Biochemist: The design is a 79-residue minibinder against a bacterial DUF985 domain-containing protein.

The target sequence: MGTTAEVFRSAHRVQVLDRNVERAALTAIYFLLTEREFSRWHRVDSDEIWHYHEGDAIELLLFDDQGLRRMSLGPVERATRSTIVVPAGTWQAARSTGAYTLVGCAVGPGFEFADFSLAVDRPDIATRIADAGPDPARFI

The starting binder: NDDAGLSPQEKYEKKIRKQLRRLIVKANEAYDAVVERNGGEPTPEDMVELAKTYIKLAEEVMHEGFPDKTLEDLGVIVN

Structure prediction before any mutation:
Amino acid sequence: MGTTAEVFRSAHRVQVLDRNVERAALTAIYFLLTEREFSRWHRVDSDEIWHYHEGDAIELLLFDDQGLRRMSLGPVERATRSTIVVPAGTWQAARSTGAYTLVGCAVGPGFEFADFSLAVDRPDIATRIADAGPDPARFI
Amino acid sequence: NDDAGLSPQEKYEKKIRKQLRRLIVKANEAYDAVVERNGGEPTPEDMVELAKTYIKLAEEVMHEGFPDKTLEDLGVIVN
Repeated sequence: MGTTAEVFRSAHRVQVLDRNVERAALTAIYFLLTEREFSRWHRVDSDEIWHYHEGDAIELLLFDDQGLRRMSLGPVERATRSTIVVPAGTWQAARSTGAYTLVGCAVGPGFEFADFSLAVDRPDIATRIADAGPDPARFI
Repeated sequence: NDDAGLSPQEKYEKKIRKQLRRLIVKANEAYDAVVERNGGEPTPEDMVELAKTYIKLAEEVMHEGFPDKTLEDLGVIVN
């Protein structure tokens, strides 16, 4: 949940060899989360970079075969990261820690909805996330 | 002129950020109006109506910045 706005879609096209699909070389969005919203557990089949822009820090939850990780993306002066890489195929969820957070998200190869999955539609992953605890389960 | 020396892409990004900030303000005003009317938290039915209002607000706010474009044209999605 939240508001996204696409700000860049490369005119350069690339072949993604391991998936045998064609994509834009890169896409980028602004992503806005308010206190009342959260990003539900999802995965993207391409690498994704999160860049902090403004607002309160955002808590980013990651889940893969190594389990659950929590990271904070936010202002440099608060000893938080200002850039986080989410590797392709990693499950991710997010929430703002205050009134709002505005971030940039760049995806390469570029984003298509065919590359996007929600954990709620994948019972095997949803169960594993729920087993990690009630807090991460809230973002399913 | 704060736009002096900005590329077309940089001007576009700056304007998108400006309109997203305006959307935050208007969305909070809509929520607060419901709280004031109820004397308390929005009901589930109120939240359904707020979601429709947020979409309408996004359309209005983005139109102010981009009169010739729809939310779809801008790649803007509200959930």

How does it sit?

Structural biologist: All the structures and binding effects here are computed, not measured. The binder's first helix lies across target strands, touching V7, Y30, L32, Y100 and L102, and reaches the target's loop residue R36. The binder's tail pairs with the target's N-terminal stretch, with backbone hydrogen bonds from binder G75, I77 and N79 to target E6, T4 and G2. Each variant is made from the best design so far, the incumbent, and compared with it.

Biochemist: Binder Y12, in the first helix, rests against target V7 and hydrogen-bonds to the backbone of target E6. With Y12V, is predicted binding up, down or flat?

Structural biologist: Far down, and the variant cannot be placed reliably. Valine lacks the ring's reach and the hydroxyl, which probably leaves this end of the helix poorly supported.

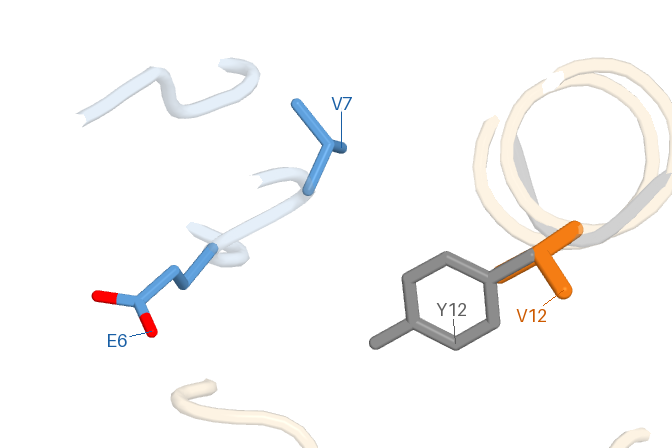
Y12V beside target E6 and V7, with the old side chain gray, the new one orange and target residues blue. The close-ups each come from a single predicted structure, whose polar contacts are dashed; only those that persist from model to model count as bonds in the text.

Biochemist: Binder L23, on the same helix, grazes target T3. Does L23R tend to improve or spoil binding?

Structural biologist: It is predicted to spoil it badly, and no dependable pose emerges. A long, charged side chain may be hard to accommodate so close to the target's strands.

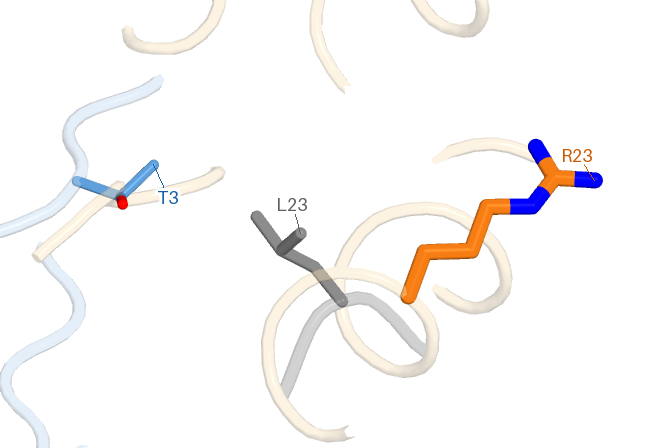
L23R, laid onto the earlier design's pose, near target T3.

Biochemist: Binder R17, also in that helix, lies against target Y30 and L102 and hydrogen-bonds to that tyrosine. How does R17M change predicted affinity?

Structural biologist: It rises, making this the incumbent. Methionine keeps both packing partners without the hydrogen bond, suggesting that the patch prefers an uncharged, greasy chain. Elsewhere, binder L23 settles against target T3 and L32, and binder E41 forms a salt bridge with target R36. Binder Y12 loses its hydrogen bond, and binder E13 eases off target Y30.

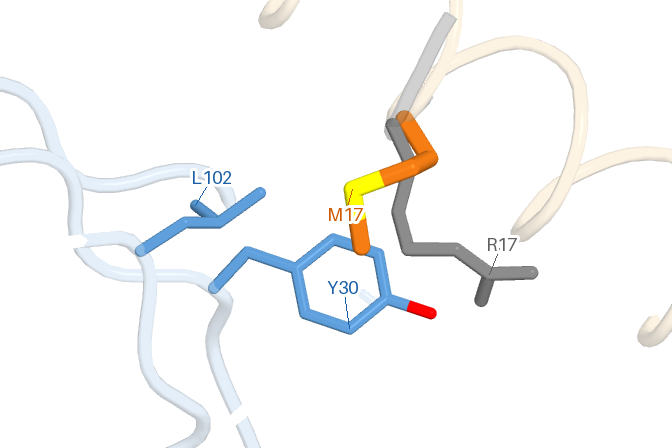
R17M with target Y30 and L102.

Biochemist: Binder V78, in the tail strand, only brushes target G2 and T3. What is the expected effect of V78L?

Structural biologist: It is expected to diminish binding greatly, with no trustworthy pose. Such light contacts don't explain that, though valine's beta-branching may help keep the strand extended.

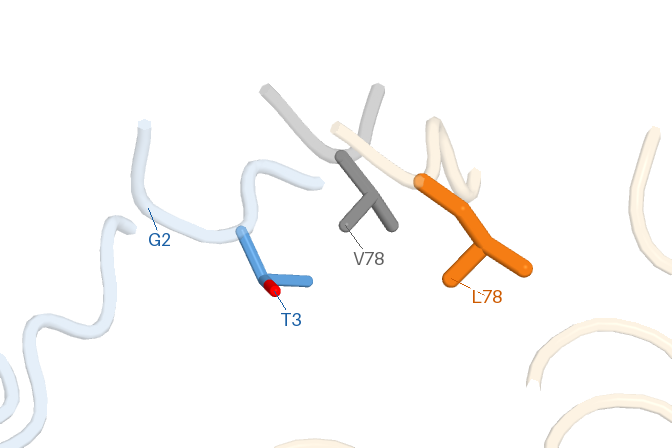
V78L with target G2 and T3.

Biochemist: Binder L74, in the loop before that strand, hardly meets target E6. Up, down or flat for L74G?

Structural biologist: Sharply down in the prediction, which leaves the binder's position uncertain. Glycine removes the side chain and frees the backbone, perhaps loosening the link between the tail and the binder's body.

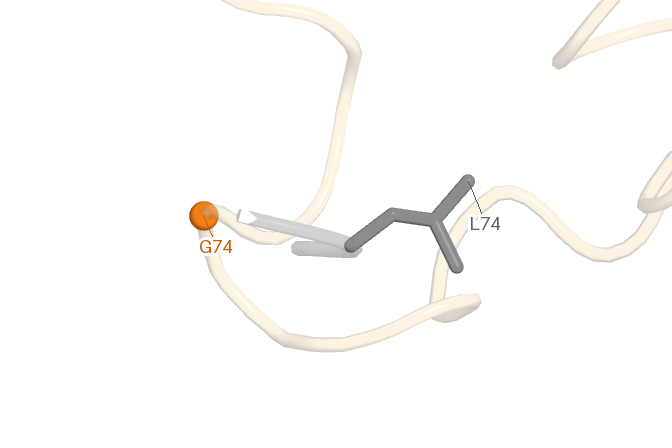
L74G, laid onto the earlier design's pose, with no target residue close enough to draw.

Biochemist: Back at binder V78, with its light touch on target G2 and T3, does V78R improve or spoil binding?

Structural biologist: It severely spoils modelled binding, again without a reliable pose. Both a hydrophobic and a charged replacement fail, which fits a need for valine's compact, branched shape.

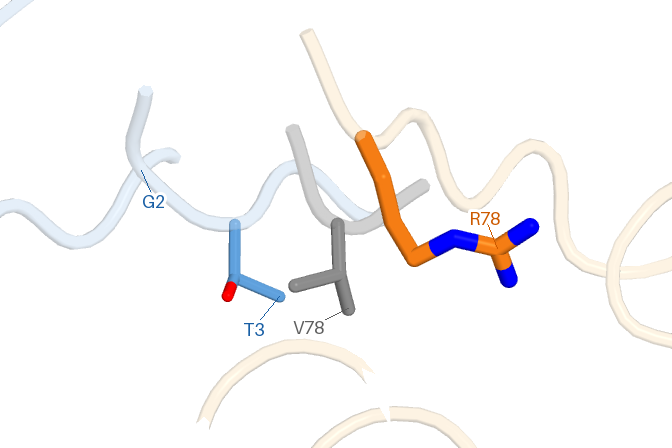
V78R with target G2 and T3.

Biochemist: Binder E13, in the first helix, now just skims target V7 and Y30. What happens to predicted affinity with E13P?

Structural biologist: It falls steeply, and no convincing complex forms. Proline cannot donate a backbone hydrogen bond, so a distorted helix is a likelier cause than those slight contacts.

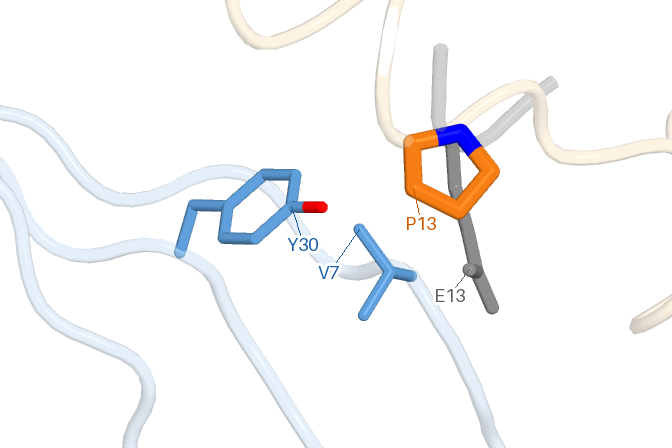
E13P with target V7 and Y30.

Biochemist: Farther along the helix, binder A27 scarcely reaches target T34. What should we expect from A27K?

Structural biologist: It is expected to enhance binding greatly, and joins M17 in the incumbent. Lysine lies along target T34, hydrogen-bonds to it and forms a salt bridge with target E37. Its length and charge probably suit the edge of this loop. Binder Y31 gains contact with target E35, and binder P42 and M47 with target R36. Binder Y31 loses a hydrogen bond to that arginine, and binder L23 leaves target T3.

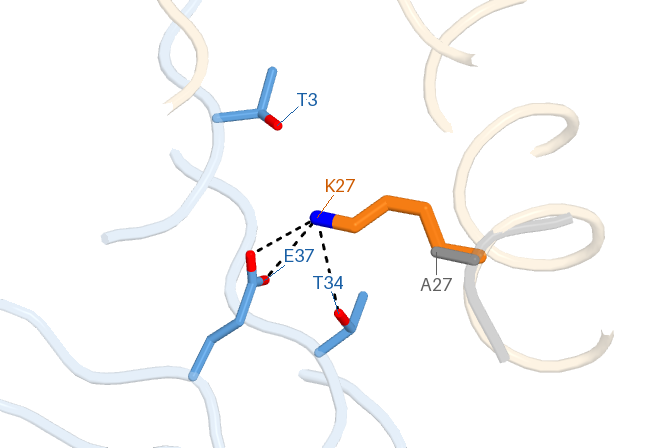
A27K with target T3, T34 and E37.

Biochemist: Binder R21, mid-helix, makes a salt bridge with target E54. Does R21W send binding up or down, or leave it flat?

Structural biologist: Far down, by prediction. Tryptophan trades the bridge for contact with target Y100. Binder K27 loses its hydrogen bond to target T34, while binder L23 regains target T3. The bulky, rigid ring may shift how the helix sits.

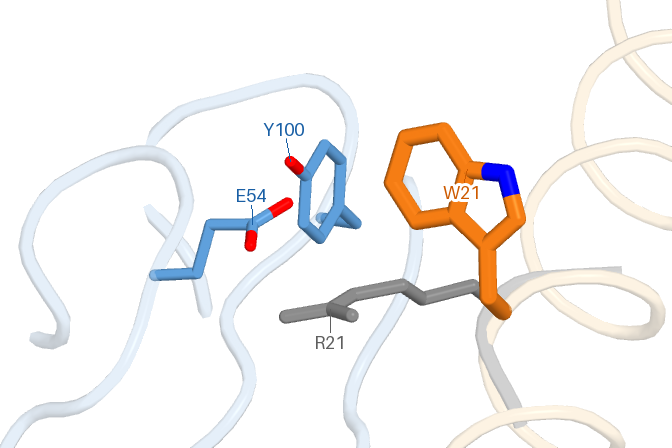
R21W with target E54 and Y100.

Biochemist: Next door, binder L20 leans on target Y30. Is L20W likely to help or harm?

Structural biologist: The predicted harm is large, and the binder finds no well-defined position. This residue faces the middle of the interface, where tryptophan probably has too little room.

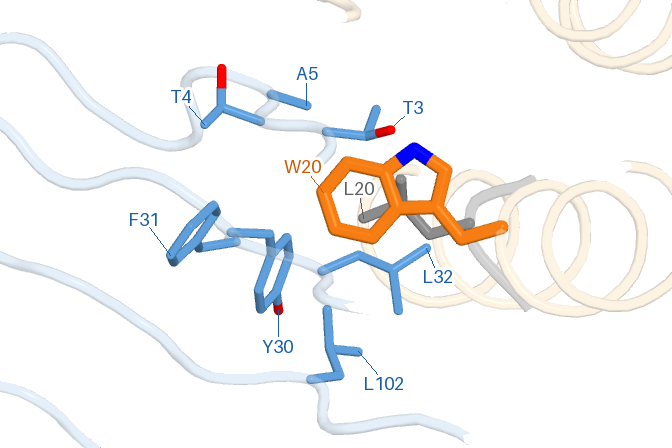
L20W among target T3, T4, A5, Y30, F31, L32 and L102.

Biochemist: Binder Y31, late in the first helix, sits against target E35 and R36. Describe the change in predicted affinity with Y31R.

Structural biologist: It falls. Arginine touches target E35 and forms a salt bridge with it, but also approaches target R36, and that repulsion may outweigh the gain. Binder K27 and P42 lose hydrogen bonds to the target, although binder Y12 recovers its own.

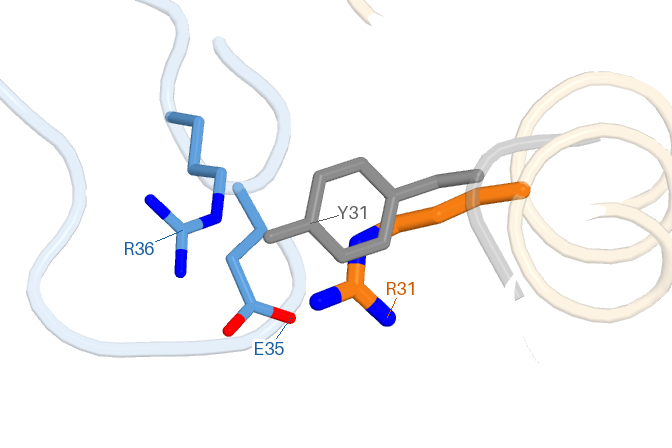
Y31R with target E35 and R36.

Biochemist: Binder I24, mid-helix, nestles against target L32 and Y100. What is I24A expected to do?

Structural biologist: It is expected to enhance binding, so the incumbent now carries M17, A24 and K27. Alanine keeps both partners, and binder E13, L20 and L23 pick up target Y30, L102 and T3, respectively. A smaller side chain may let the helix settle closer. That apparently outweighs losing binder K27's hydrogen bond to target T34, binder Y31's contact with target E35 and binder E41's bridge to target R36.

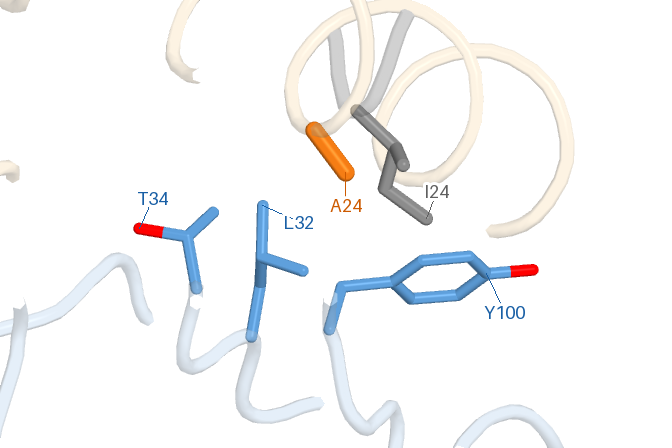
I24A with target L32, T34 and Y100.

Biochemist: Binder Y31 now rests on target R36 alone. Up, down or flat for Y31Q?

Structural biologist: About flat in the prediction, so the incumbent stays. Glutamine hydrogen-bonds to target T34, while binder E41 and P42 gain contacts with target R36, and binder Y54 with target E37. These may make up for the missing ring.

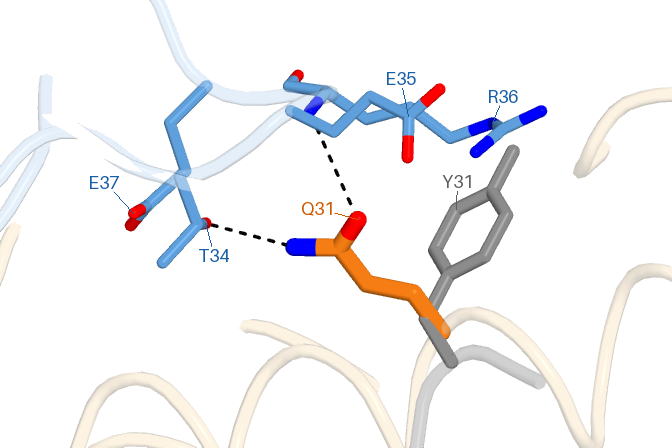
Y31Q with target T34, E35, R36 and E37.

Biochemist: Binder Y54, in the second helix, makes glancing contact with target E37. Does Y54A improve or spoil binding?

Structural biologist: It seems to do neither in the model, and the swap isn't kept. Alanine has no lasting target contact, and binder D32 gains a salt bridge with target R36. The tyrosine probably adds little to the interface.

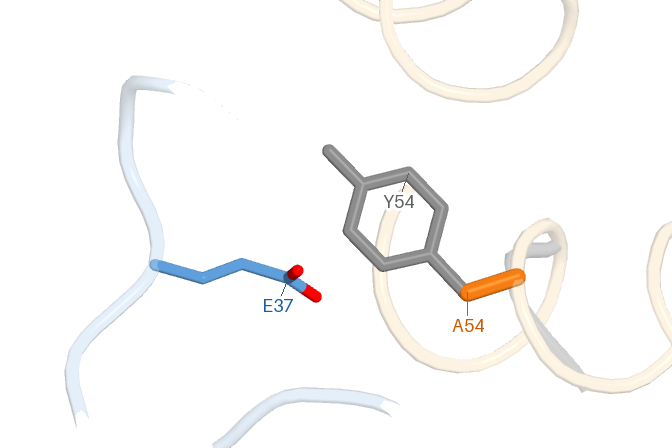
Y54A with target E37.

Biochemist: Binder I16, in the first helix, presses on target Y30. Where does predicted affinity go with I16V?

Structural biologist: It holds about steady, and isoleucine stays. Valine touches target V7 and Y30, so a slightly smaller branched hydrophobe appears to do the same job.

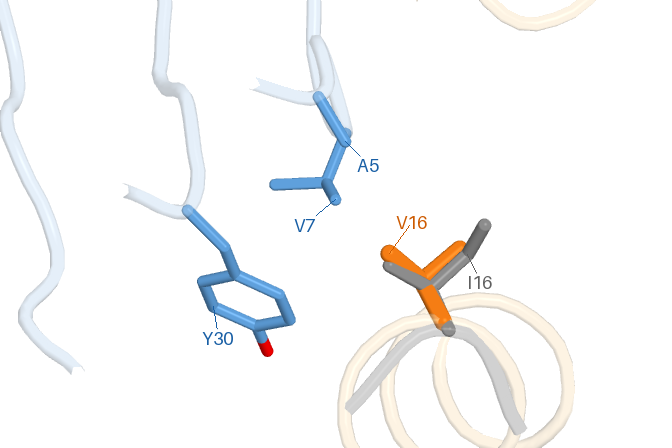
I16V with target A5, V7 and Y30.

Biochemist: Binder R21 lies against target E54 and still forms its salt bridge. What is the expected effect of R21I?

Structural biologist: Essentially none is expected, so arginine remains. Isoleucine meets target Y100 and L102 instead, and hydrophobic packing may repay the lost bridge. That suggests tryptophan's trouble here is its size or shape rather than the missing charge.

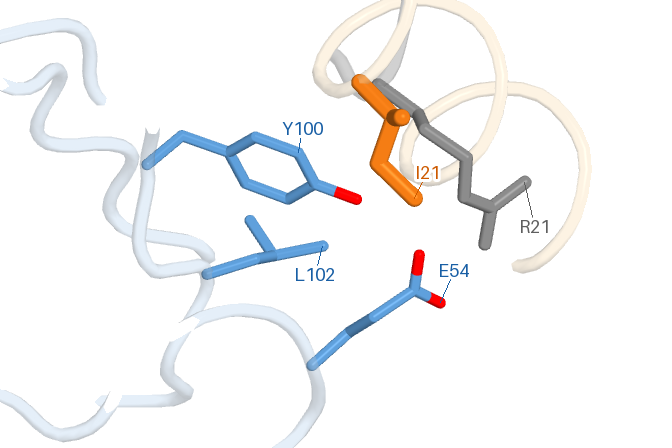
R21I with target E54, Y100 and L102.

Biochemist: Binder L20 now contacts both target Y30 and L102. Is L20A up, down or flat?

Structural biologist: Predicted binding is down. Alanine keeps target L102 but no longer reaches target Y30, probably leaving a gap. With tryptophan also unfavorable, the site seems to want a medium-sized hydrophobe.

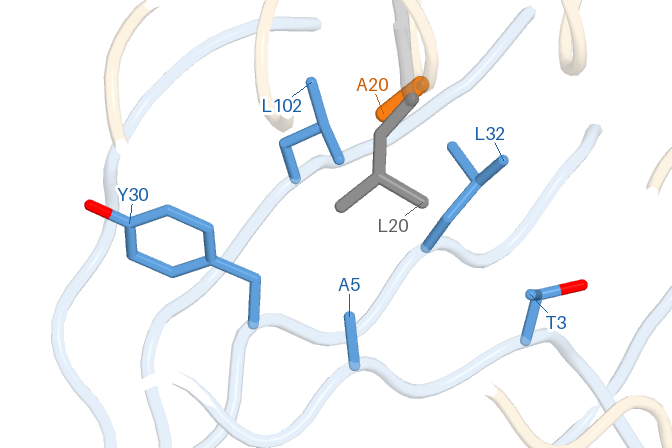
L20A among target T3, A5, Y30, L32 and L102.

Biochemist: Binder D46, in the second helix, has no persistent contact with the target. Does D46Q tend to improve or spoil binding?

Structural biologist: Neither, according to the prediction, and the incumbent stands. Glutamine doesn't engage the target either, which is probably why removing the charge matters so little.

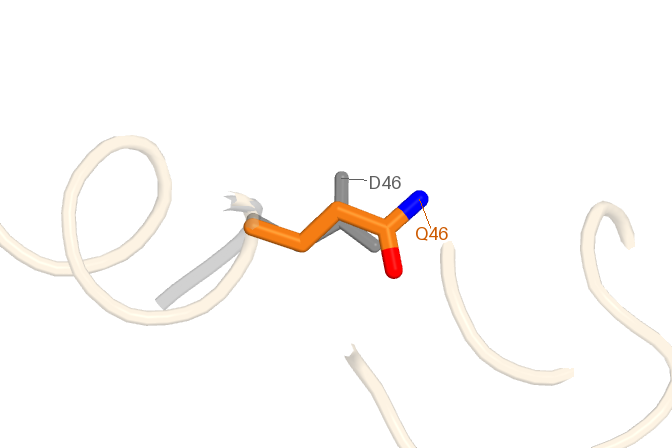
D46Q, with no target residue close enough to draw.

Biochemist: Which design is best overall?

Structural biologist: The one carrying R17M, I24A and A27K. It is predicted to bind far better than the start, and its interface is modelled with confidence.

Its sequence: NDDAGLSPQEKYEKKIMKQLRRLAVKKNEAYDAVVERNGGEPTPEDMVELAKTYIKLAEEVMHEGFPDKTLEDLGVIVN

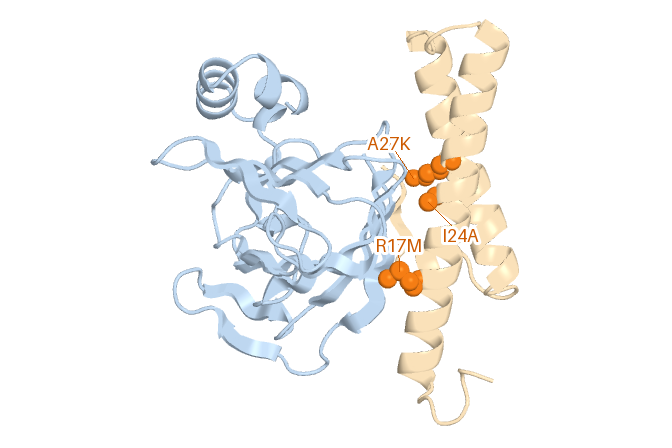
The whole final complex, with the target pale blue, the binder pale orange and the side chains changed by R17M, I24A and A27K as orange spheres.

Biochemist: So what does this target want from a binder?

Structural biologist: The predictions favor a helix with a closely fitted hydrophobic face over target Y30, L32, Y100 and L102. On the binder, that means isoleucine or valine at 16, methionine at 17, leucines at 20 and 23, and a small alanine at 24. At the edge, they favor lysine at binder position 27, which in the final design pairs with target E37, lies along target T34 and hydrogen-bonds to target T3. Binder position 21 can use either arginine's salt bridge or isoleucine's packing, and 31 accepts tyrosine or glutamine.

They also favor keeping the tail paired with the target's N-terminal backbone, and retaining binder Y12, L74 and V78, although none is a prominent contact in the final complex. The things to avoid on the binder are proline at 13, tryptophan at 20 or 21, alanine at 20, glycine at 74, and arginine at 23, 31 or 78. Binder positions 46 and 54 tolerate the swaps tried, with no predicted gain.